Biochemist: The target is a response regulator transcription factor from Gallaecimonas pentaromativorans.

Its sequence is: MSTPSLVAIVDDEAPIRAALNSLVRVLGYQAVEFDCAEAFLASAAYSHSQCQCLIVDVQMPGMSGLELLDKLKNEANPLPVIIISAHFESKTKQKPDGALCMLSKPFSAEQMIACLDEALSA

The starting minibinder is: QHESSSDEPQFEMAVRFFEEVIKIARKKIELAKKLGNEEMARRIMEYLQELIQDFNDFLEYWPERQKRKKKGKKKKKSQ

Folding the sequences together gives this model.
């Protein structure tokens, strides 16, 4: 009942994961980190639906963040997904279908907070 | 003068990100104290210490790590 929401963070760059972890925790949530999409898919956060929000980077070795999003969409998984994309210019300015938010690097903590509020306040 | 100081945009993002997170932590501590919630203020102060430690580690490690990666992998991709 008073258990903090769990946010999964999937990004292959450790400093970015650490910064995101710090933000999630300072907001009062719990965080779990994965360095690839496959690790998330093998985790209880995914298999037992233990997380309430997923932050995932698009560009990763192996399964991309967009492929992970598409997998969740095909499963009709209601998990809110915040997409982080490296420096997209004009081709995909719109967020991917099925994502709650998309943030282009570099983004501010304030932008991520707004996405997290939307994902977790409902 | 157009300097190429953005060859590490992820570093710049992380620096600003940590700075904003620390600012948020300080605001939450102030708010908790105003509301008389000393337990929350103490918990956030503990997180603030962790955040500052993480930020200092990042500031000292990231530029040096990038220099070693460039030397070990030969050179930057472009240019």
């Amino acid at each position: 009942m008073s258990t903090p929401s769990l946010v999964a963070i999937v990004d292959d760059e450790a400093p970015i994961r650490a910064a995101l972890n710090s933000l999630v925790r300072v907001l009062g949530y719990q965080a779990v980190e994965f360095d690839c999409a496959e690790a998330f898919l093998a985790s209880a956060a995914y298999s037992h639906s233990q997380c309430q929000c997923l932050i995932v980077d698009v560009q990763m070795p192996g399964m991309s963040g967009l492929e992970l999003l598409d997998k969740l969409k095909n499963e009709a998984n209601p998990l809110p997904v915040i997409i982080i994309s490296a420096h997209f210019e004009s081709k995909t300015k719109q967020k991917p279908d099925g994502a709650l938010c998309m943030l282009s690097k570099p983004f501010s903590a304030e932008q991520m907070i707004a996405c997290l509020d939307e994902a977790l306040s409902a | 003068q157009h300097e190429s100081s953005s060859d590490e945009p992820q570093f710049e993002m992380a620096v600003r990100f940590f700075e904003e997170v620390i600012k948020i932590a300080r605001k939450k501590i102030e708010l908790a104290k105003k509301l008389g919630n000393e337990e929350m203020a103490r918990r956030i102060m503990e997180y603030l210490q962790e955040l500052i430690q993480d930020f200092n580690d990042f500031l000292e490690y990231w530029p040096e790590r990038q220099k070693r990666k460039k030397k070990g992998k030969k050179k930057k991709k472009s240019q």

Structural biologist: All the structures and binding effects we discuss are computed predictions, not measurements.

Biochemist: The first round swaps two binder residues, F17D and Y47R. What happens?

Structural biologist: The variant scores below the start, which remains the running best. On binder helix 1, F17 lies against the target's A19, L20, L23, F107, S108, A109 and M112, while Y47 on helix 2 meets target R25. The variant cannot be placed reliably, so its contacts are unknown. Aspartate in a greasy pocket and arginine beside another arginine could both be costly.

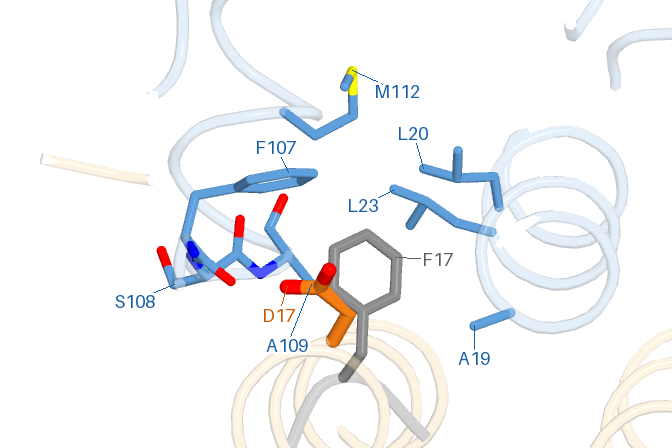
F17D laid onto the starting pose, with the old side chain gray, the new one orange and target residues, including L23, F107 and M112, blue. In every panel, a dashed line is a polar contact in that particular model; the text follows the consensus of the predictions, so the two can differ.

Biochemist: What about F18N, on helix 1?

Structural biologist: Predicted affinity is about unchanged, and F18 stays. Its ring rests on target A19, whereas asparagine only grazes A19 and S22. That lighter contact has no evident cost in this design.

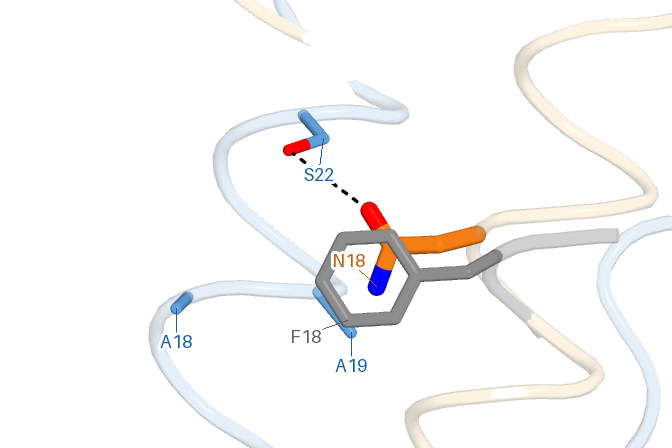
F18N beside target A18, A19 and S22.

Biochemist: And Y47E on its own?

Structural biologist: It scores above the start and becomes the running best. Like tyrosine, glutamate lies against target R25, and its negative charge probably suits that positive neighbor. Helix 1 also gains contacts: binder Q10 with target E13, binder M13 with target I16, and binder E20 with target S108.

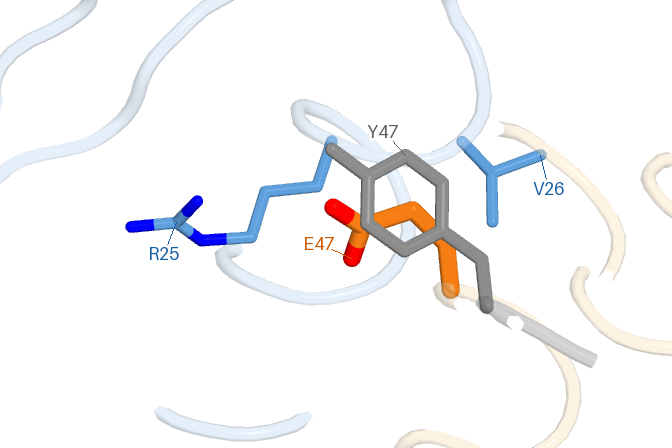
Y47E next to target R25 and V26.

Biochemist: How does K28R with E47L compare?

Structural biologist: It scores level with the running best, so neither swap is kept. Binder K28 on helix 1 only brushes target V26 and L27, while arginine settles against L27. Leucine at 47 still contacts target R25, so a charge there may not be essential, though the swaps could offset each other.

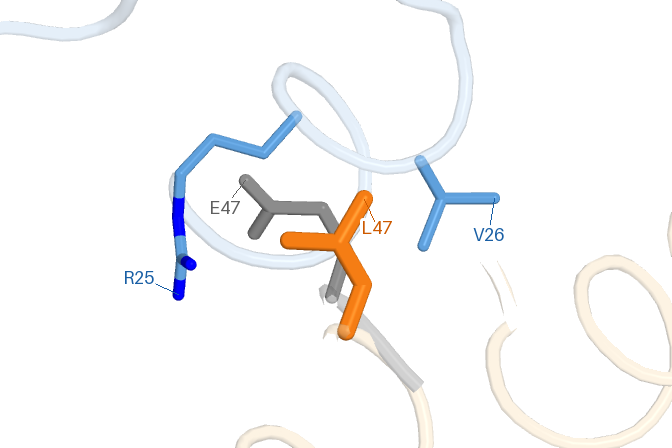
E47L with target R25 and V26.

Biochemist: What does L51M do on helix 2?

Structural biologist: Predicted affinity falls, and L51 stays. Leucine makes glancing contact with target S22 and V26, and methionine presses more fully on both. The contacts alone don't explain the loss.

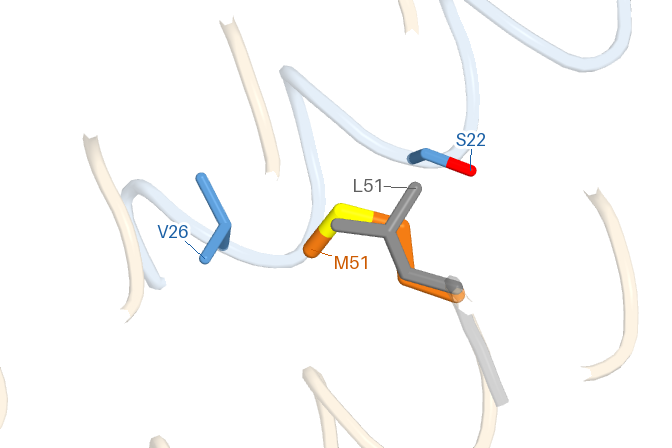
L51M facing target S22 and V26.

Biochemist: The next round pairs Q10Y and M13I, both on helix 1.

Structural biologist: That pair scores below the running best. Tyrosine touches target E13 and K105 but lacks glutamine's hydrogen bond to E13. Binder M13 spans target I16, K105, P106 and F107, whereas isoleucine reaches only P106. Binder I24 also parts from target I113. Either swap could be responsible.

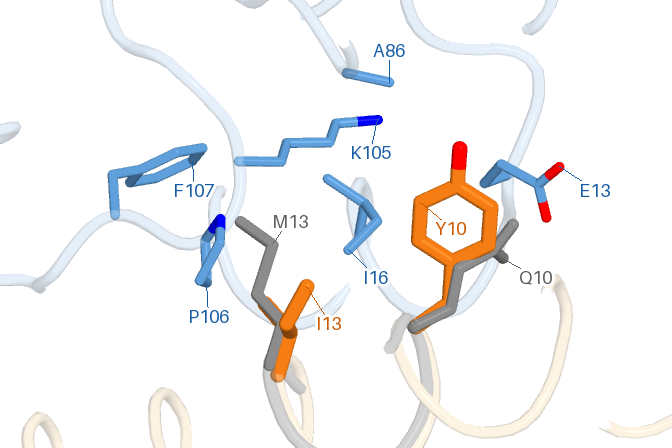
Q10Y and M13I among target E13, I16, K105, P106 and F107.

Biochemist: And M13Q together with E47D?

Structural biologist: Predicted affinity falls, so both are dropped. Glutamine holds on to target K105 and P106 but loses I16 and F107, and binder I24 again leaves target I113. Aspartate at 47 forms a salt bridge with target R25, which is evidently not enough to carry the pair.

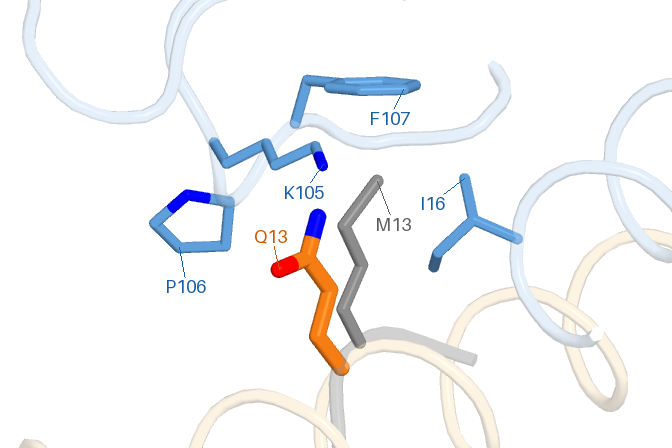
M13Q near target I16, K105, P106 and F107.

Biochemist: What comes of A14L with F58I?

Structural biologist: Predicted affinity rises sharply, and both swaps enter the running best. On helix 1, alanine touches only target P15, while leucine covers I16 too. On helix 2, isoleucine just skims P15, where phenylalanine rests fully. Binder Q10, M13 and F17 lose packing against target E13, I16 and L20, respectively. A larger side chain on one helix and a smaller one on the other may fit this nonpolar patch better, but neither swap can be credited alone.

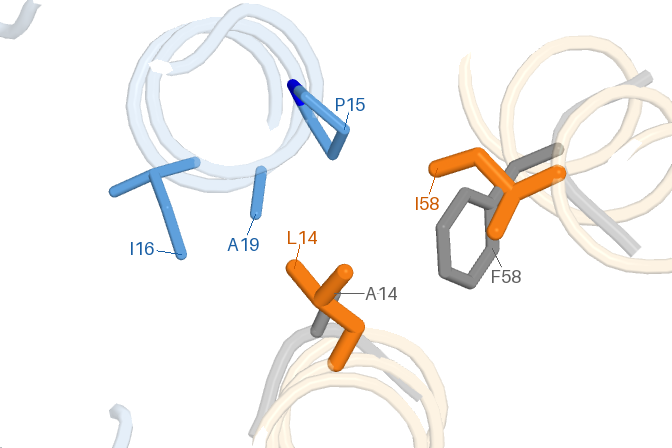
A14L and F58I around target P15, I16 and A19.

Biochemist: How about D54H, on helix 2?

Structural biologist: It scores about the same, and D54 stays. Aspartate hardly reaches target S22, and histidine leans on target A18 instead, with no apparent benefit.

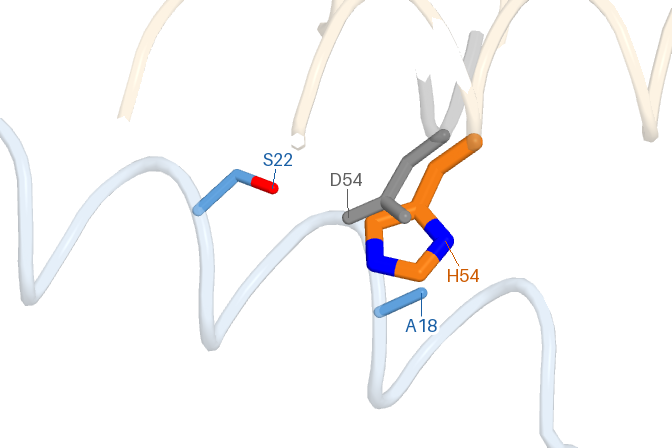
D54H beside target A18 and S22.

Biochemist: Then K28L with D54R?

Structural biologist: Predicted affinity holds steady, leaving the running best as it is. Leucine at 28 keeps lysine's contact with target V26 but loses L27. Arginine at 54 hydrogen-bonds to target S22, yet sits near the positive target R25, so gains and costs may cancel.

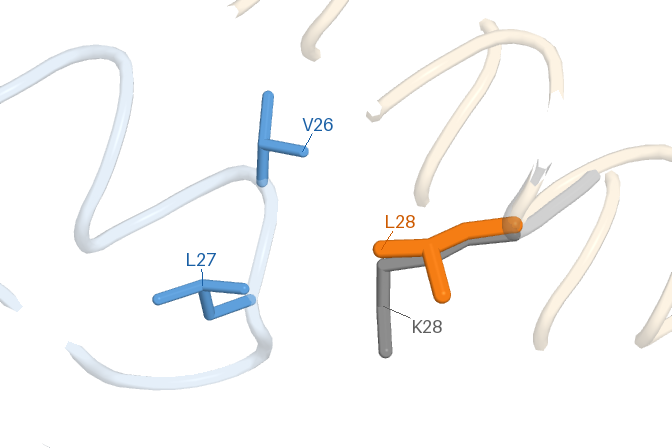
K28L near target V26 and L27.

Biochemist: Suppose D54R comes with I58H instead.

Structural biologist: That variant scores far below the running best. Arginine now lies on target A18, without the bond to S22. Histidine contacts target P15 more fully than isoleucine, but a polar ring may suit that nonpolar surface poorly. Since D54R is tolerated in the previous round, suspicion falls on I58H or the combination.

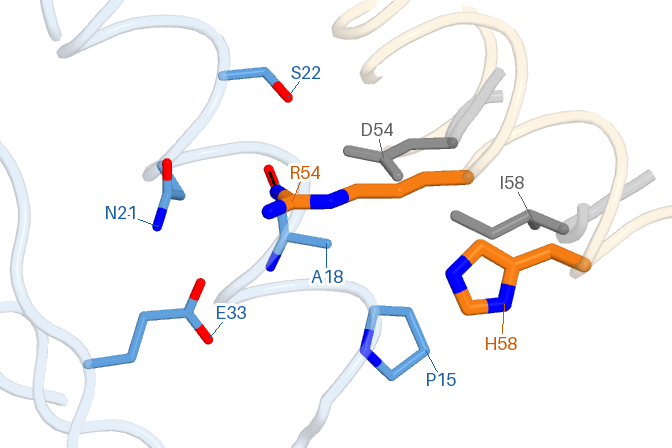
D54R and I58H with target P15, A18, N21 and S22.

Biochemist: Back on helix 1, what does F18L do?

Structural biologist: Predicted affinity falls, so F18 stays. Leucine gives up the ring's contact with target A19 and finds no stable replacement, while binder M13 loses target K105. Asparagine is tolerated here in the starting design, so the ring's value may depend on its surroundings.

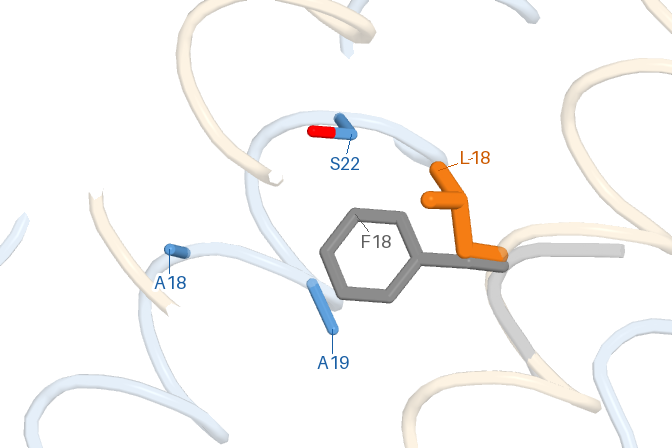
F18L facing target A18, A19 and S22.

Biochemist: And V21T combined with D54R?

Structural biologist: This pair scores above the running best and is carried forward. Threonine on helix 1 touches target L23 and V26, just as valine does. Arginine turns a faint contact with target S22 into a hydrogen bond, despite target R25 nearby, and binder F17 regains target L20. Those gains may help, but D54R brings no rise in its other pairings, so the credit belongs to the pair.

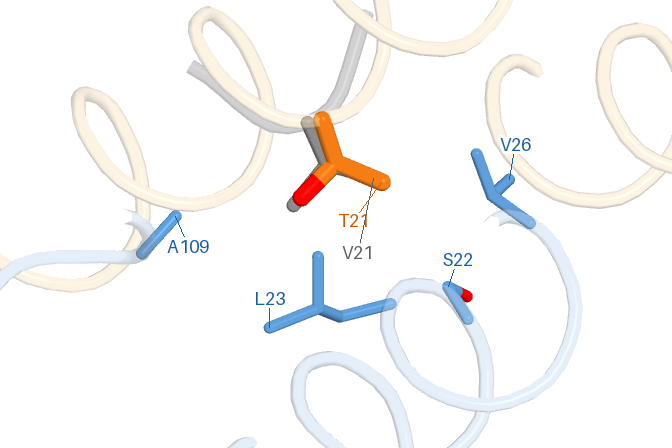
V21T among target S22, L23, V26 and A109.

Biochemist: What about the binder swaps M13D and R26K?

Structural biologist: There is no real change in predicted affinity, and neither is kept. Position 26 on helix 1 makes no lasting target contact either way. Aspartate at 13 retains target P106 but loses K105 and F107, and binder F17 slips off target L20. Methionine's reach thus seems dispensable here, which cautions against blaming position 13 for the earlier losses.

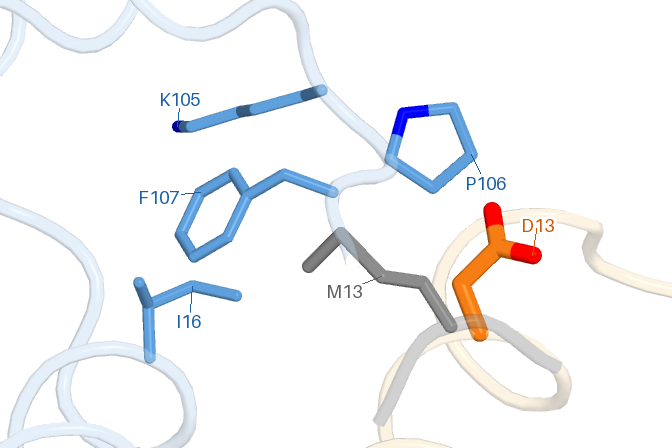
M13D beside target I16, K105, P106 and F107.

Biochemist: How does a round with F17Y and E47L go?

Structural biologist: Predicted affinity falls steeply. Tyrosine occupies phenylalanine's pocket but loses target M112, and its hydroxyl may be costly to bury. Leucine still touches target R25 but cannot make the salt bridge that E47 now has. Binder L51 and R54 also lose their hold on target S22. E47L is tolerated earlier alongside K28R, which points toward F17Y without isolating it.

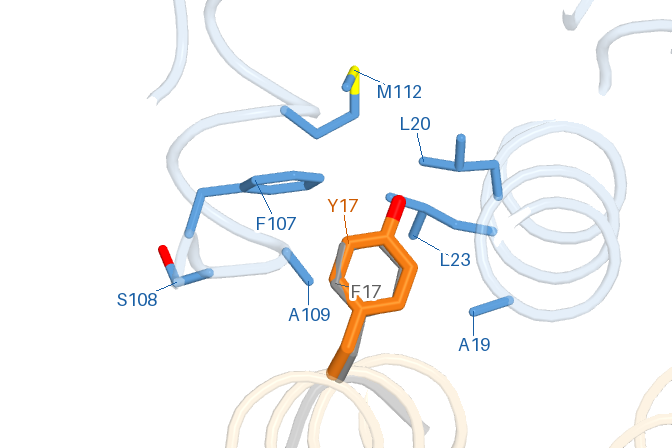
F17Y amid target A19, L20, L23, F107, A109 and M112.

Biochemist: And F17L with T21I?

Structural biologist: It scores below the running best. Of the whole target pocket, leucine reaches only F107 and A109. Isoleucine at 21 adds target S22 to L23 and V26, but hydrogen bonds vanish between binder Q10 and target E13, and between binder E20 and the backbone of target A109. An underfilled pocket is a plausible cause, though T21I may contribute.

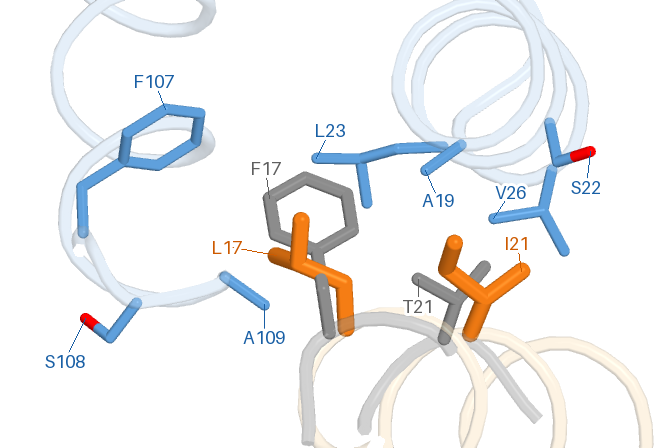
F17L and T21I with target S22, L23, V26, F107 and A109.

Biochemist: What happens with Q10K and S78N?

Structural biologist: The variant ties with the running best, and neither swap is adopted. Lysine replaces glutamine's hydrogen bond to target E13 with a salt bridge but leaves I16, and binder L51 loses target S22. Position 78, in a binder loop, has no consistent target contact before or after.

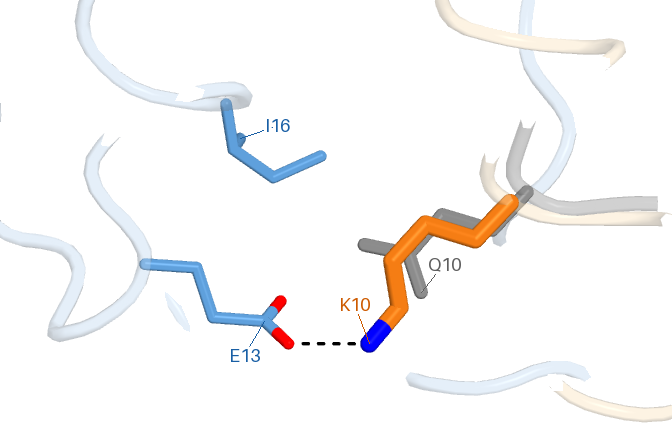
Q10K next to target E13 and I16.

Biochemist: And E47N with L51I?

Structural biologist: Predicted affinity falls, so both are set aside. Asparagine offers target R25 a hydrogen bond in place of glutamate's salt bridge and packing. Isoleucine touches target S22 as leucine does, but binder R54 loses its bond to that serine. The weaker polar contacts may explain it, though the swaps can't be separated.

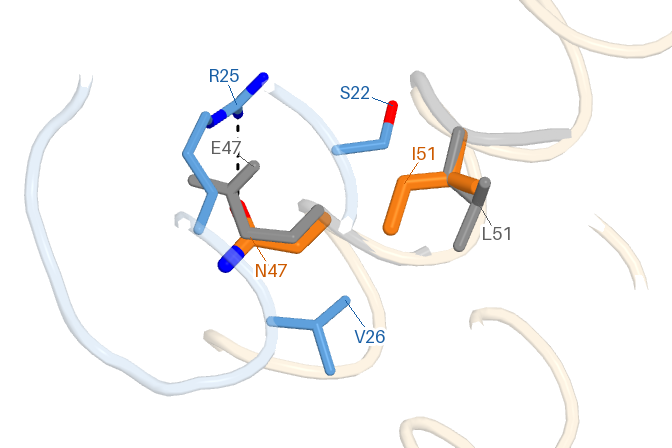
E47N and L51I near target S22, R25 and V26.

Biochemist: Which design is best overall?

Structural biologist: The one carrying A14L, V21T, Y47E, D54R and F58I. It scores far above the start, and its interface is predicted with confidence.

Its sequence is: QHESSSDEPQFEMLVRFFEETIKIARKKIELAKKLGNEEMARRIMEELQELIQRFNDILEYWPERQKRKKKGKKKKKSQ

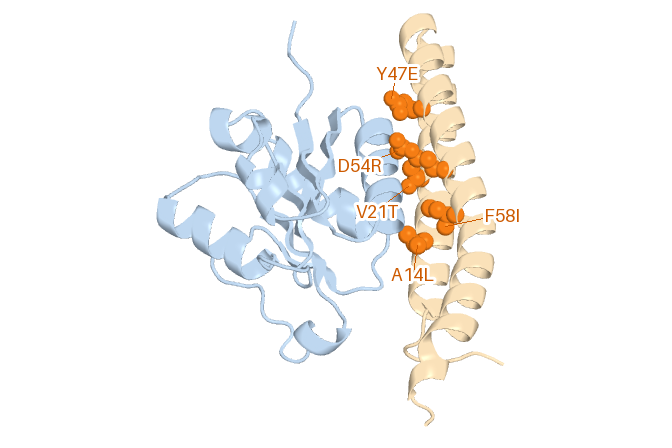
The whole final complex, with the target pale blue, the binder pale orange and side chains that differ from the start as orange spheres.

Biochemist: So what does this target want from a binder?

Structural biologist: The predictions favor a nonpolar core built on binder F17, filling the pocket around target L20, L23, F107 and M112. They also favor aliphatic side chains at binder 14 and 58, with leucine over target P15 and I16 and isoleucine beside P15. Binder F18 on target A19 and binder L51 on target S22 are worth keeping, as is the binder's T21 and R54 pair, which meets target L23, V26 and S22.

At the rim, they favor glutamate at binder 47, joining binder E50 in salt bridges to target R25, and a polar partner for target E13 at binder 10, either glutamine or lysine. Binder positions 13 and 28 appear more forgiving.

They disfavor L51M and F18L and, with the caveat that these come in pairs, aspartate, tyrosine or leucine at 17, histidine at 58, and arginine, aspartate or asparagine at 47. Extra contact alone does not reliably raise predicted affinity, so match each side chain's shape and polarity to the patch it faces.